The target is a RICIN domain-containing protein from an unclassified Streptomyces, possibly one domain of it.

Target sequence: MSSASPGASGAPVEGRLHNLATGECLAVDSRATVGAAIRLAACSSAGSEQWSYEFDGLLRSGADPSLCLAADPRTRNVRLSLCVASTGEVTYVLTSHGELLLRRRQDLALAPESGGKLSEVVVADRDASGGQRWALVVADADAAPKSHT

Starting minibinder: NINVEALPAGGDAYYTLLKRNLAEVARGPDPELRRRYRRRLIAEFRRAMADPDFSLGALAEEFDRIFEEFRAAQ

Predicted starting complex, target first:
């Protein structure tokens, strides 16, 4: 049960998702298509590392705004997919401590798959570790509307 | 007053919401209402920073509620 709010807080928060354990950024691997892999990459200005957190919980890709971060809570796999809110696998809760939790499975948090040797990202049992903490670093072109004047 | 350097790991996004709402309140014509509602926004932000269960979405909803009251009071 979510509804769009028309106020200043209704605009998405856009930026890069920096992992506090690895210092890397969440990225779409290669081309942004349905099924595209998600990985950690050196932080850059590339669109593949741009994300928009929307207040219905979607994490929308800046590389292709029709696509969102999706997780399968059974396999723990994370990939790019359509932004369909059919099960809650595409919606996230961002906490003040930097956790990205599946909205419908808040015992699962976005995390690197292994202690920094692999670039893969999964949802893992919530454990409050640095690997499960992300800083959403807002881009210079903040989501604040520029055309209001 | 907000110490940006002391924000928890997720706090940048929360602070972005605060700045947006403070900018909207700053456009109001009544200086007493501007001060009152600025104070309310900051208090709610601090509450969110102190509570690890206070989600970004919940803060956005509360800020929108506060802003609607501000608009209605003009």
């Amino acid at each position: 049960m979510s509804s769009a709010s028309p106020g200043a807080s209704g605009a998405p928060v856009e930026g890069r998702l920096h992992n506090l354990a690895t210092g890397e950024c969440l990225a779409v691997d290669s081309r942004a298509t349905v099924g595209a892999a998600i990985r950690l990459a050196a932080c850059s200005s590339a669109g593949s590392e741009q994300w928009s957190y929307e207040f219905d919980g979607l994490l929308r890709s800046g590389a292709d705004p029709s696509l969102c971060l999706a997780a399968d809570p059974r396999t723990r796999n994370v990939r790019l997919s359509l932004c369909v809110a059919s099960t809650g696998e595409v919606t996230y809760v961002l906490t003040s401590h930097g956790e990205l939790l599946l909205r419908r499975r808040q015992d699962l948090a976005l995390a690197p798959e292994s202690g920094g040797k692999l670039s893969e990202v999964v949802v893992a049992d919530r454990d409050a570790s640095g690997g499960q903490r992300w800083a959403l670093v807002v881009a210079d072109a903040d989501a604040a509307p520029k055309s209001h004047t | 007053n907000i110490n940006v350097e002391a924000l928890p790991a997720g706090g940048d996004a929360y602070y972005t919401l605060l700045k947006r709402n403070l900018a909207e309140v700053a456009r109001g014509p009544d200086p007493e209402l501007r001060r009152r509602y600025r104070r309310r926004l900051i208090a709610e932000f601090r509450r969110a920073m102190a509570d690890p269960d206070f989600s970004l979405g919940a803060l956005a909803e509360e800020f929108d509620r506060i802003f609607e009251e501000f608009r209605a009071a003009q």

All structures and binding outcomes here are computed predictions, and none has been measured.

The first mutant combines Y14F and E61R. Binder Y14 packs against target T95 and S96 and hydrogen-bonds to the backbone of L94 and S96, while E61 has no steady contact. Predicted affinity rises sharply, and this becomes the working design. F14 keeps the packing without the hydrogen bonds, R61 stays off the target, and binder F54 gains a backbone hydrogen bond with target S96. Burying the hydroxyl may have cost more than its bonds returned, though the two replacements are not separated.

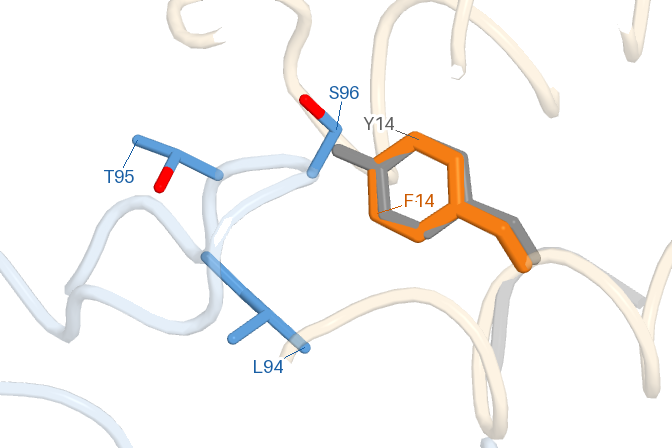
Y14F beside target L94, T95 and S96, with the old side chain gray, the new one orange and the target blue. Throughout, dashed lines are the polar contacts of just the one model drawn; the discussion ignores those that don't recur across predictions.

Next come D12N and L17E in the first helix, where D12 grazes target L136 and V137 and L17 packs on target S9 and F55. Predicted binding is greatly reduced. The model cannot place the binder with confidence, and a charge in place of leucine against an aromatic ring is the likelier culprit.

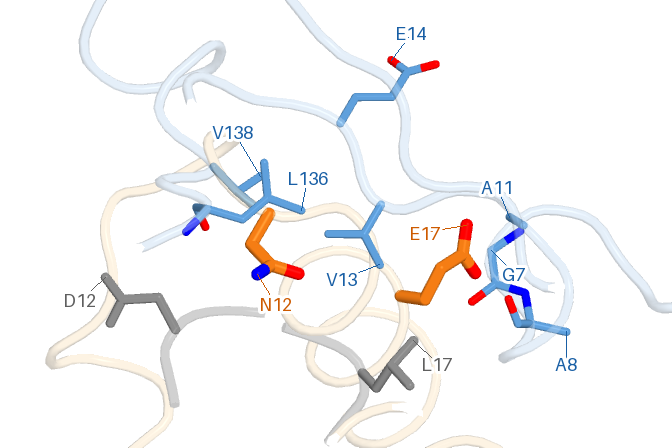
L17E and D12N, overlaid on the earlier pose, near target A8, A11, V13, L136 and V138.

F14Y restores the tyrosine against target T95 and S96, and G57L enlarges a glycine that just reaches target F55. The pair is predicted to be strongly deleterious. Y14 recovers its hydrogen bonds and L57 packs on F55, but the pose shifts and binder L56 loses target L94. The added bulk may push the third helix out of its seat.

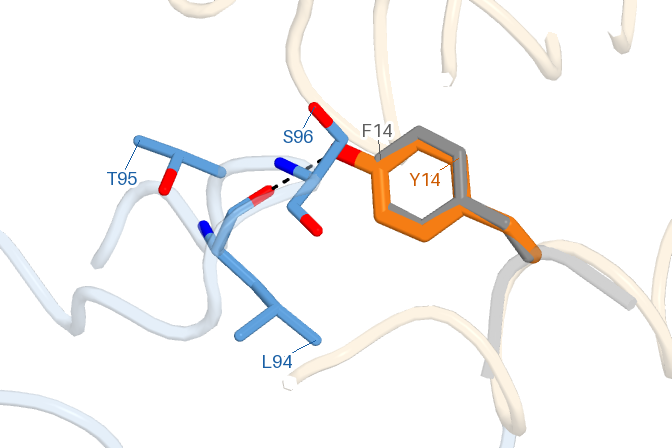
F14Y with target L94, T95 and S96.

D53V removes a carboxylate that forms a salt bridge with target R126 while lying near the like charge of E99. With it comes R71V, at a residue that brushes target S5. Predicted affinity falls steeply. No reliable pose emerges, and I suspect the lost salt bridge more than the marginal contact at 71.

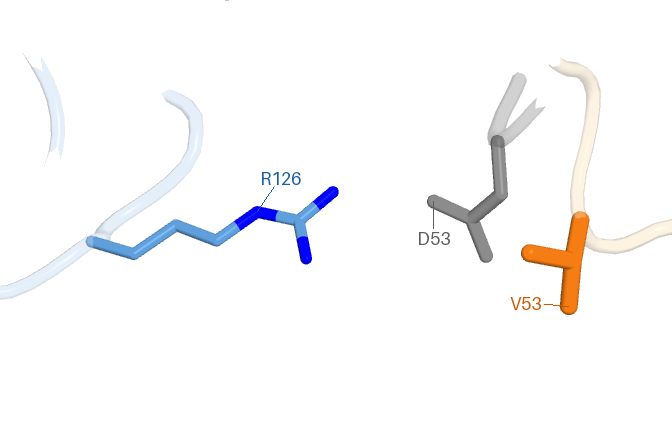
D53V, superposed on the earlier pose, with target R126.

A13M and T16V alter residues that rest on target L136 and V138, respectively. Predicted binding is much reduced. Yet M13 reaches target V13, Y53 and L94 as well, and V16 adds V13 and D142. The contacts do not explain the result, although methionine may crowd a space that suits alanine.

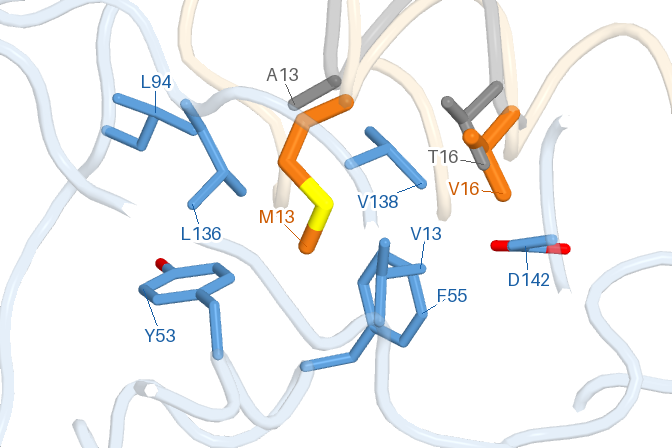
A13M and T16V among target V13, Y53, L94, L136, V138 and D142.

P8Q replaces a loop proline lying on target H97, and F14Y again adds a hydroxyl by target T95 and S96. Predicted affinity falls a long way. The pose is uncertain, perhaps because the loop loses rigidity, although tyrosine 14 has now appeared in two poor mutants and may share the blame.

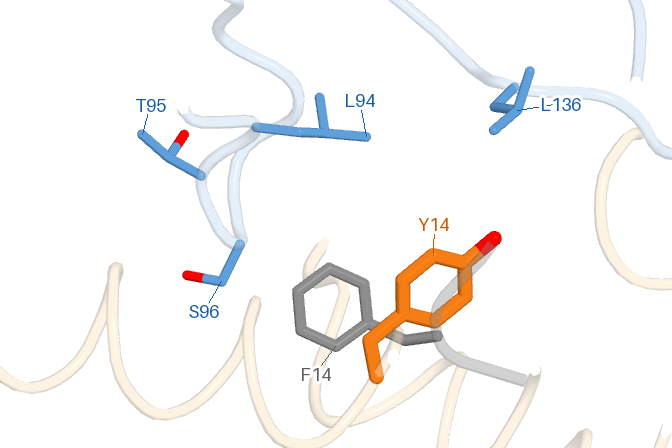
F14Y next to target L94, T95, S96 and L136.

M49L and F63H change residues at the fringe, M49 skimming target S96 and H97, and F63 target S9. Together they are predicted to be highly deleterious. No convincing complex forms in the model. Such light contacts hardly account for that, so these hydrophobic side chains may matter for the binder's own helical packing.

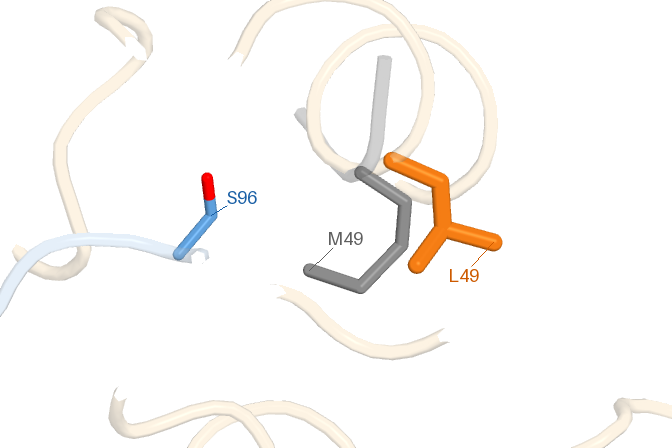
M49L, placed on the earlier pose, near target S96.

D12E lengthens the acid that grazes target L136 and V137, while F54A trims a residue that meets target S96 through its backbone. Predicted binding is improved, and both replacements enter the working design. E12 packs on target V138 and hydrogen-bonds to its backbone, A54 keeps the bond to S96, and binder P8 regains contact with S96. The glutamate's extra reach plausibly helps, but the smaller residue at 54 may too.

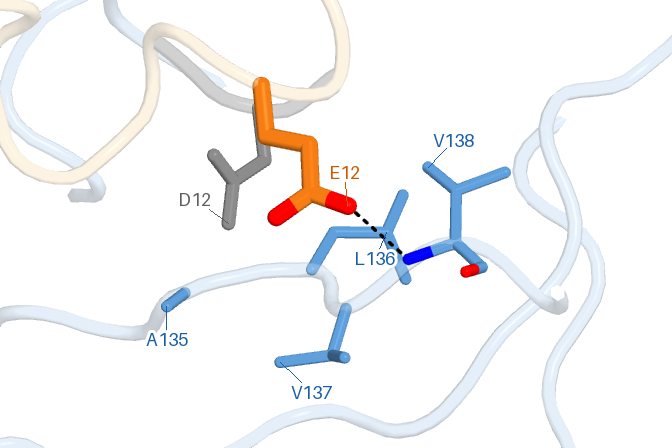
D12E alongside target A135, L136, V137 and V138.

A13K, on its own, puts a long charged side chain where alanine sits on target L136. Predicted affinity falls drastically. The binder has no dependable placement, and taken with the methionine mutant this suggests a snug, nonpolar site.

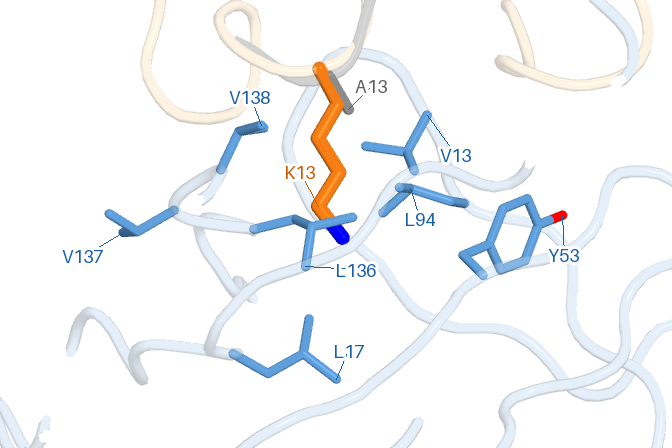
A13K, overlaid on the earlier pose, among target V13, Y53, L94 and L136.

N21D converts an amide that hydrogen-bonds to target S9 into an acid. The replacement is predicted to be neutral and is not kept. D21 bonds to the S9 backbone, so either polar group seems to serve at this edge.

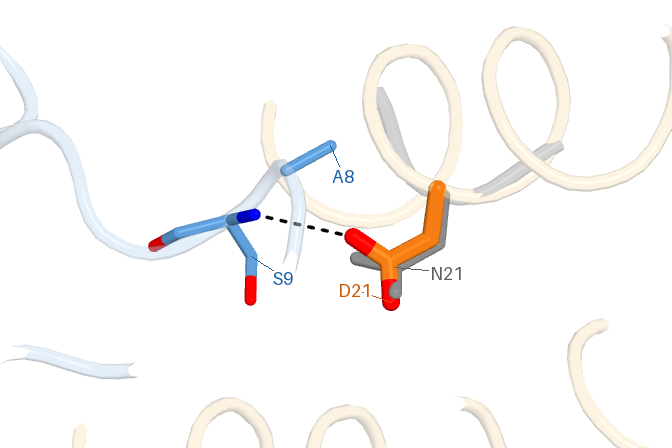
N21D with target A8 and S9.

L17F enlarges the leucine on target S9 and F55, and F63L shrinks a residue in faint contact with S9. Predicted binding is severely reduced. F17 gives up both partners for target V13, and L63 has no steady contact. Position 17 may need leucine's shape as well as its hydrophobicity, though F63L confounds that reading.

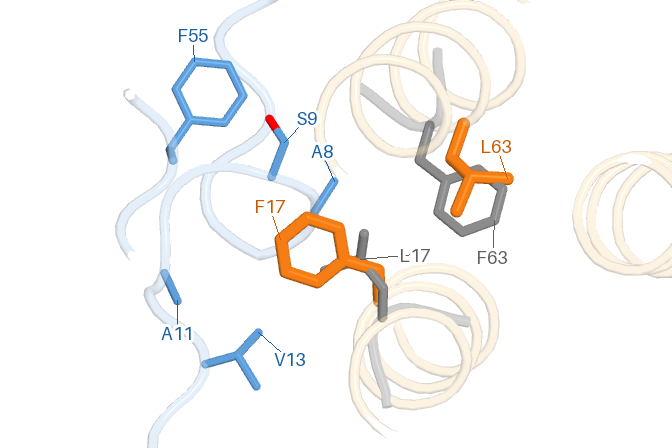
L17F and F63L near target S9, V13 and F55.

E12P removes the glutamate that packs and hydrogen-bonds at target V138, and A54F returns the ring to the residue backbone-bonded to target S96. This mutant is predicted to be strongly deleterious. Its pose cannot be trusted. Since earlier working designs accommodated F54, proline is the stronger suspect: it cannot make glutamate's side-chain bond and may distort the start of the helix.

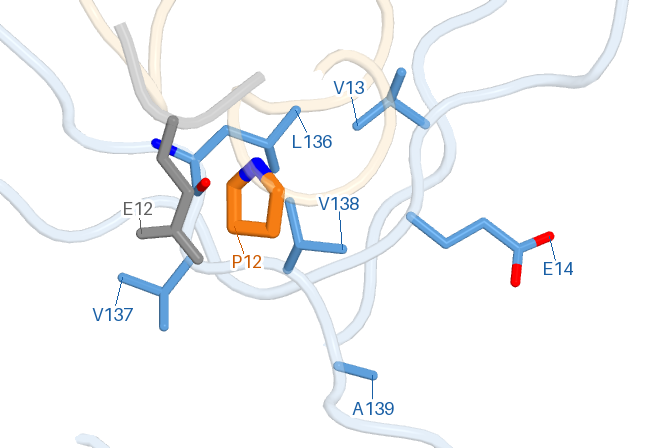
E12P, superposed on the earlier pose, by target L136, V137 and V138.

P8N replaces the proline on target S96 and H97, and G57V adds a branched side chain where glycine barely meets target F55. Predicted affinity falls. V57 packs on target Y53 and F55, but N8 makes no steady contact, binder G10 loses its backbone bond to S96, and E12 lets go of V138. As with leucine at 57, new packing comes with losses elsewhere, here possibly through a looser loop.

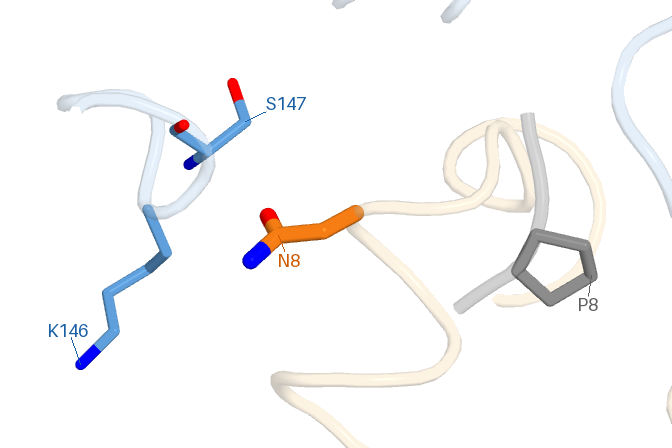
P8N, with the old binder laid onto the new pose, near target K146 and S147.

G11S gives a side chain to a loop glycine lightly touching target S96. The replacement is predicted to be beneficial and joins the working design. S11 itself still only grazes S96, but its neighbors rearrange. The backbone of binder A9 bonds to target R133, G10 switches its backbone bond from S96 to G98, and E12 trades its V138 hydrogen bond for packing on A135, while P8 leaves S96. Serine probably favors a loop conformation that fits these strands better.

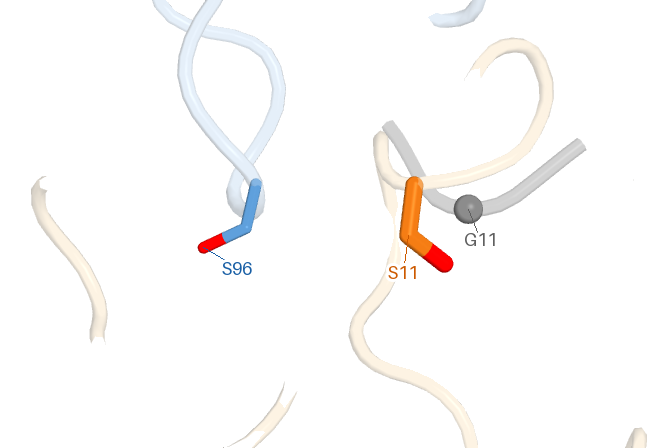
G11S beside target S96.

A54H places an imidazole on the residue whose backbone pairs with target S96. Predicted binding is greatly reduced. That bond survives, but binder G10 loses target G98 and E12 loses A135. Phenylalanine once fitted here, so size alone is an incomplete explanation; histidine's polarity, or a clash with the rearranged loop, may be involved.

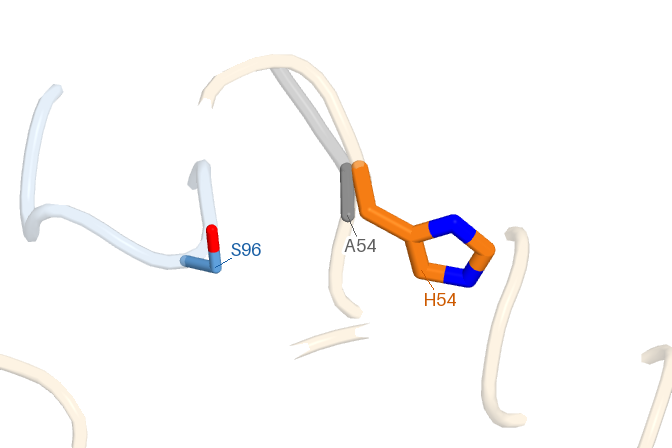
A54H with target S96.

D53A removes the acid near target R126 and E99, and F63L again shortens the residue skimming target S9. Predicted affinity falls heavily. Neither new side chain holds a target contact, and binder P8 and G10 lose H97 and G98. As with valine at 53, the salt bridge seems worth more than relief from E99, although every change at 63 has also accompanied a large predicted loss.

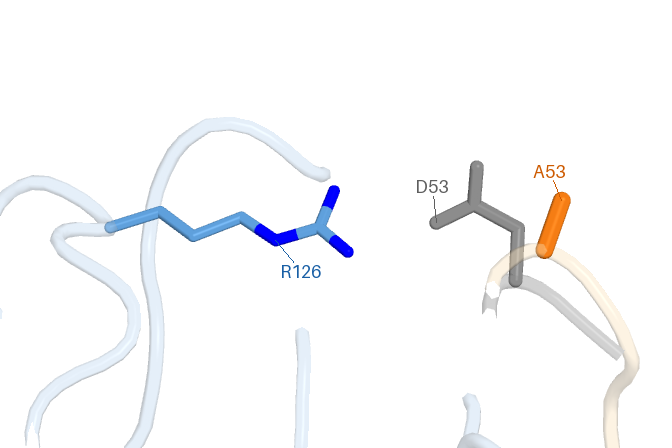
D53A and target R126.

A54D introduces a carboxylate at the backbone contact with target S96. It is predicted to be very deleterious. The model finds no well-defined pose. A second acid beside binder D53 may be hard to desolvate, or repelled by target E99.

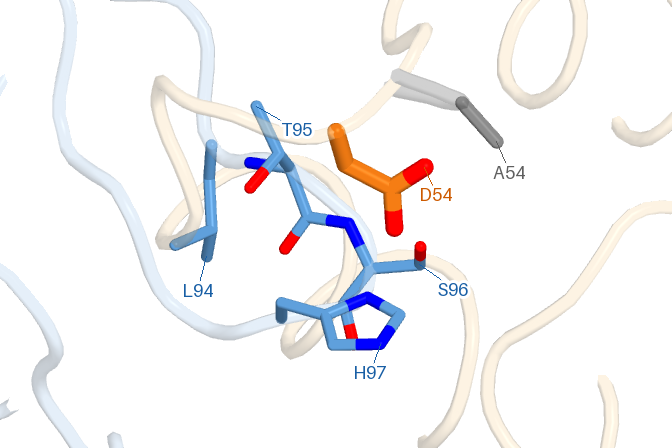
A54D, overlaid on the earlier pose, by target L94, T95, S96 and H97.

D64E and F67Y modify the third helix, where D64 hydrogen-bonds to target S9 and F67 packs on target S5. Predicted binding is essentially unchanged, and the working design stays as it is. E64 bonds to S9 through its backbone and Y67 has no steady contact, suggesting that the packing on the target's N-terminal loop contributes little.

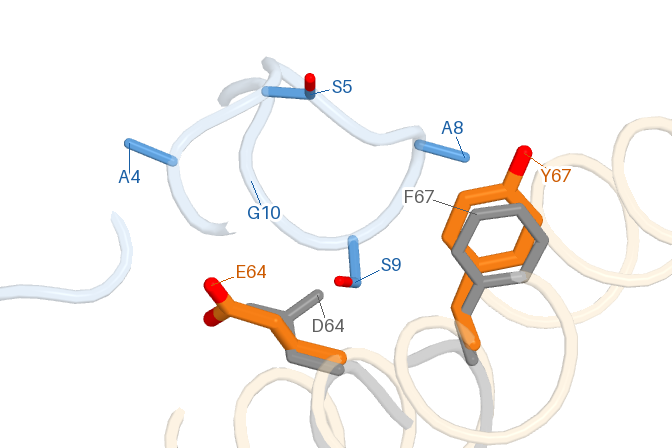
D64E and F67Y near target S5, A8 and S9.

The best design overall is the G11S mutant, which also carries D12E, Y14F, F54A and E61R, and its predicted affinity is far above that of the start.

Final sequence: NINVEALPAGSEAFYTLLKRNLAEVARGPDPELRRRYRRRLIAEFRRAMADPDASLGALAREFDRIFEEFRAAQ

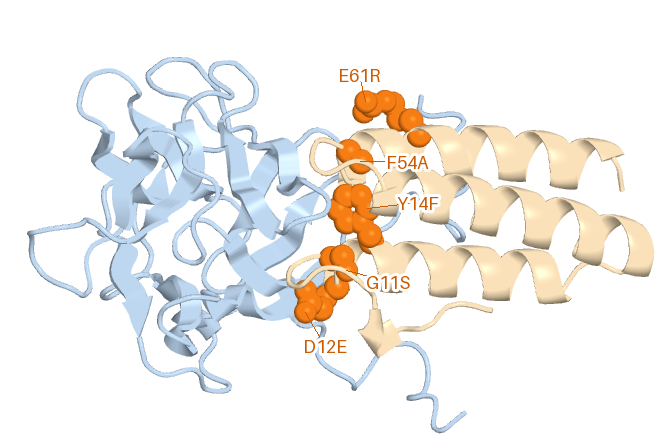
The final complex, target pale blue and binder pale orange, with side chains that differ from the start as orange spheres.

The predictions favor a binder that grips target L94 to G98 largely through backbone hydrogen bonds, from binder G10, D51, A54 and L56, with A9 reaching target R133. The loops presenting these groups do best with proline at 8, serine at 11 and alanine at 54, and with aspartate at 53 facing target R126. P8 and P52 both rest on target H97.

Around this, the target appears to want closely fitted nonpolar side chains: binder A13 on L136, F14 on L94 to S96, L17 and A60 on F55, and L56 on Y53, F55 and L94. Glutamate suits position 12, near target A135, and binder R20 bonds to the backbone of target A11 and P12. Conservative changes at 21, 64 and 67 are tolerated.

The predictions argue against lysine at 13 and histidine or aspartate at 54, each tested alone. On the weaker evidence of paired replacements, they also disfavor bulk at 13 or 57, proline at 12, tyrosine at 14, and replacing L17, D53 or F63. Extra side-chain contacts do not by themselves raise predicted affinity against this target.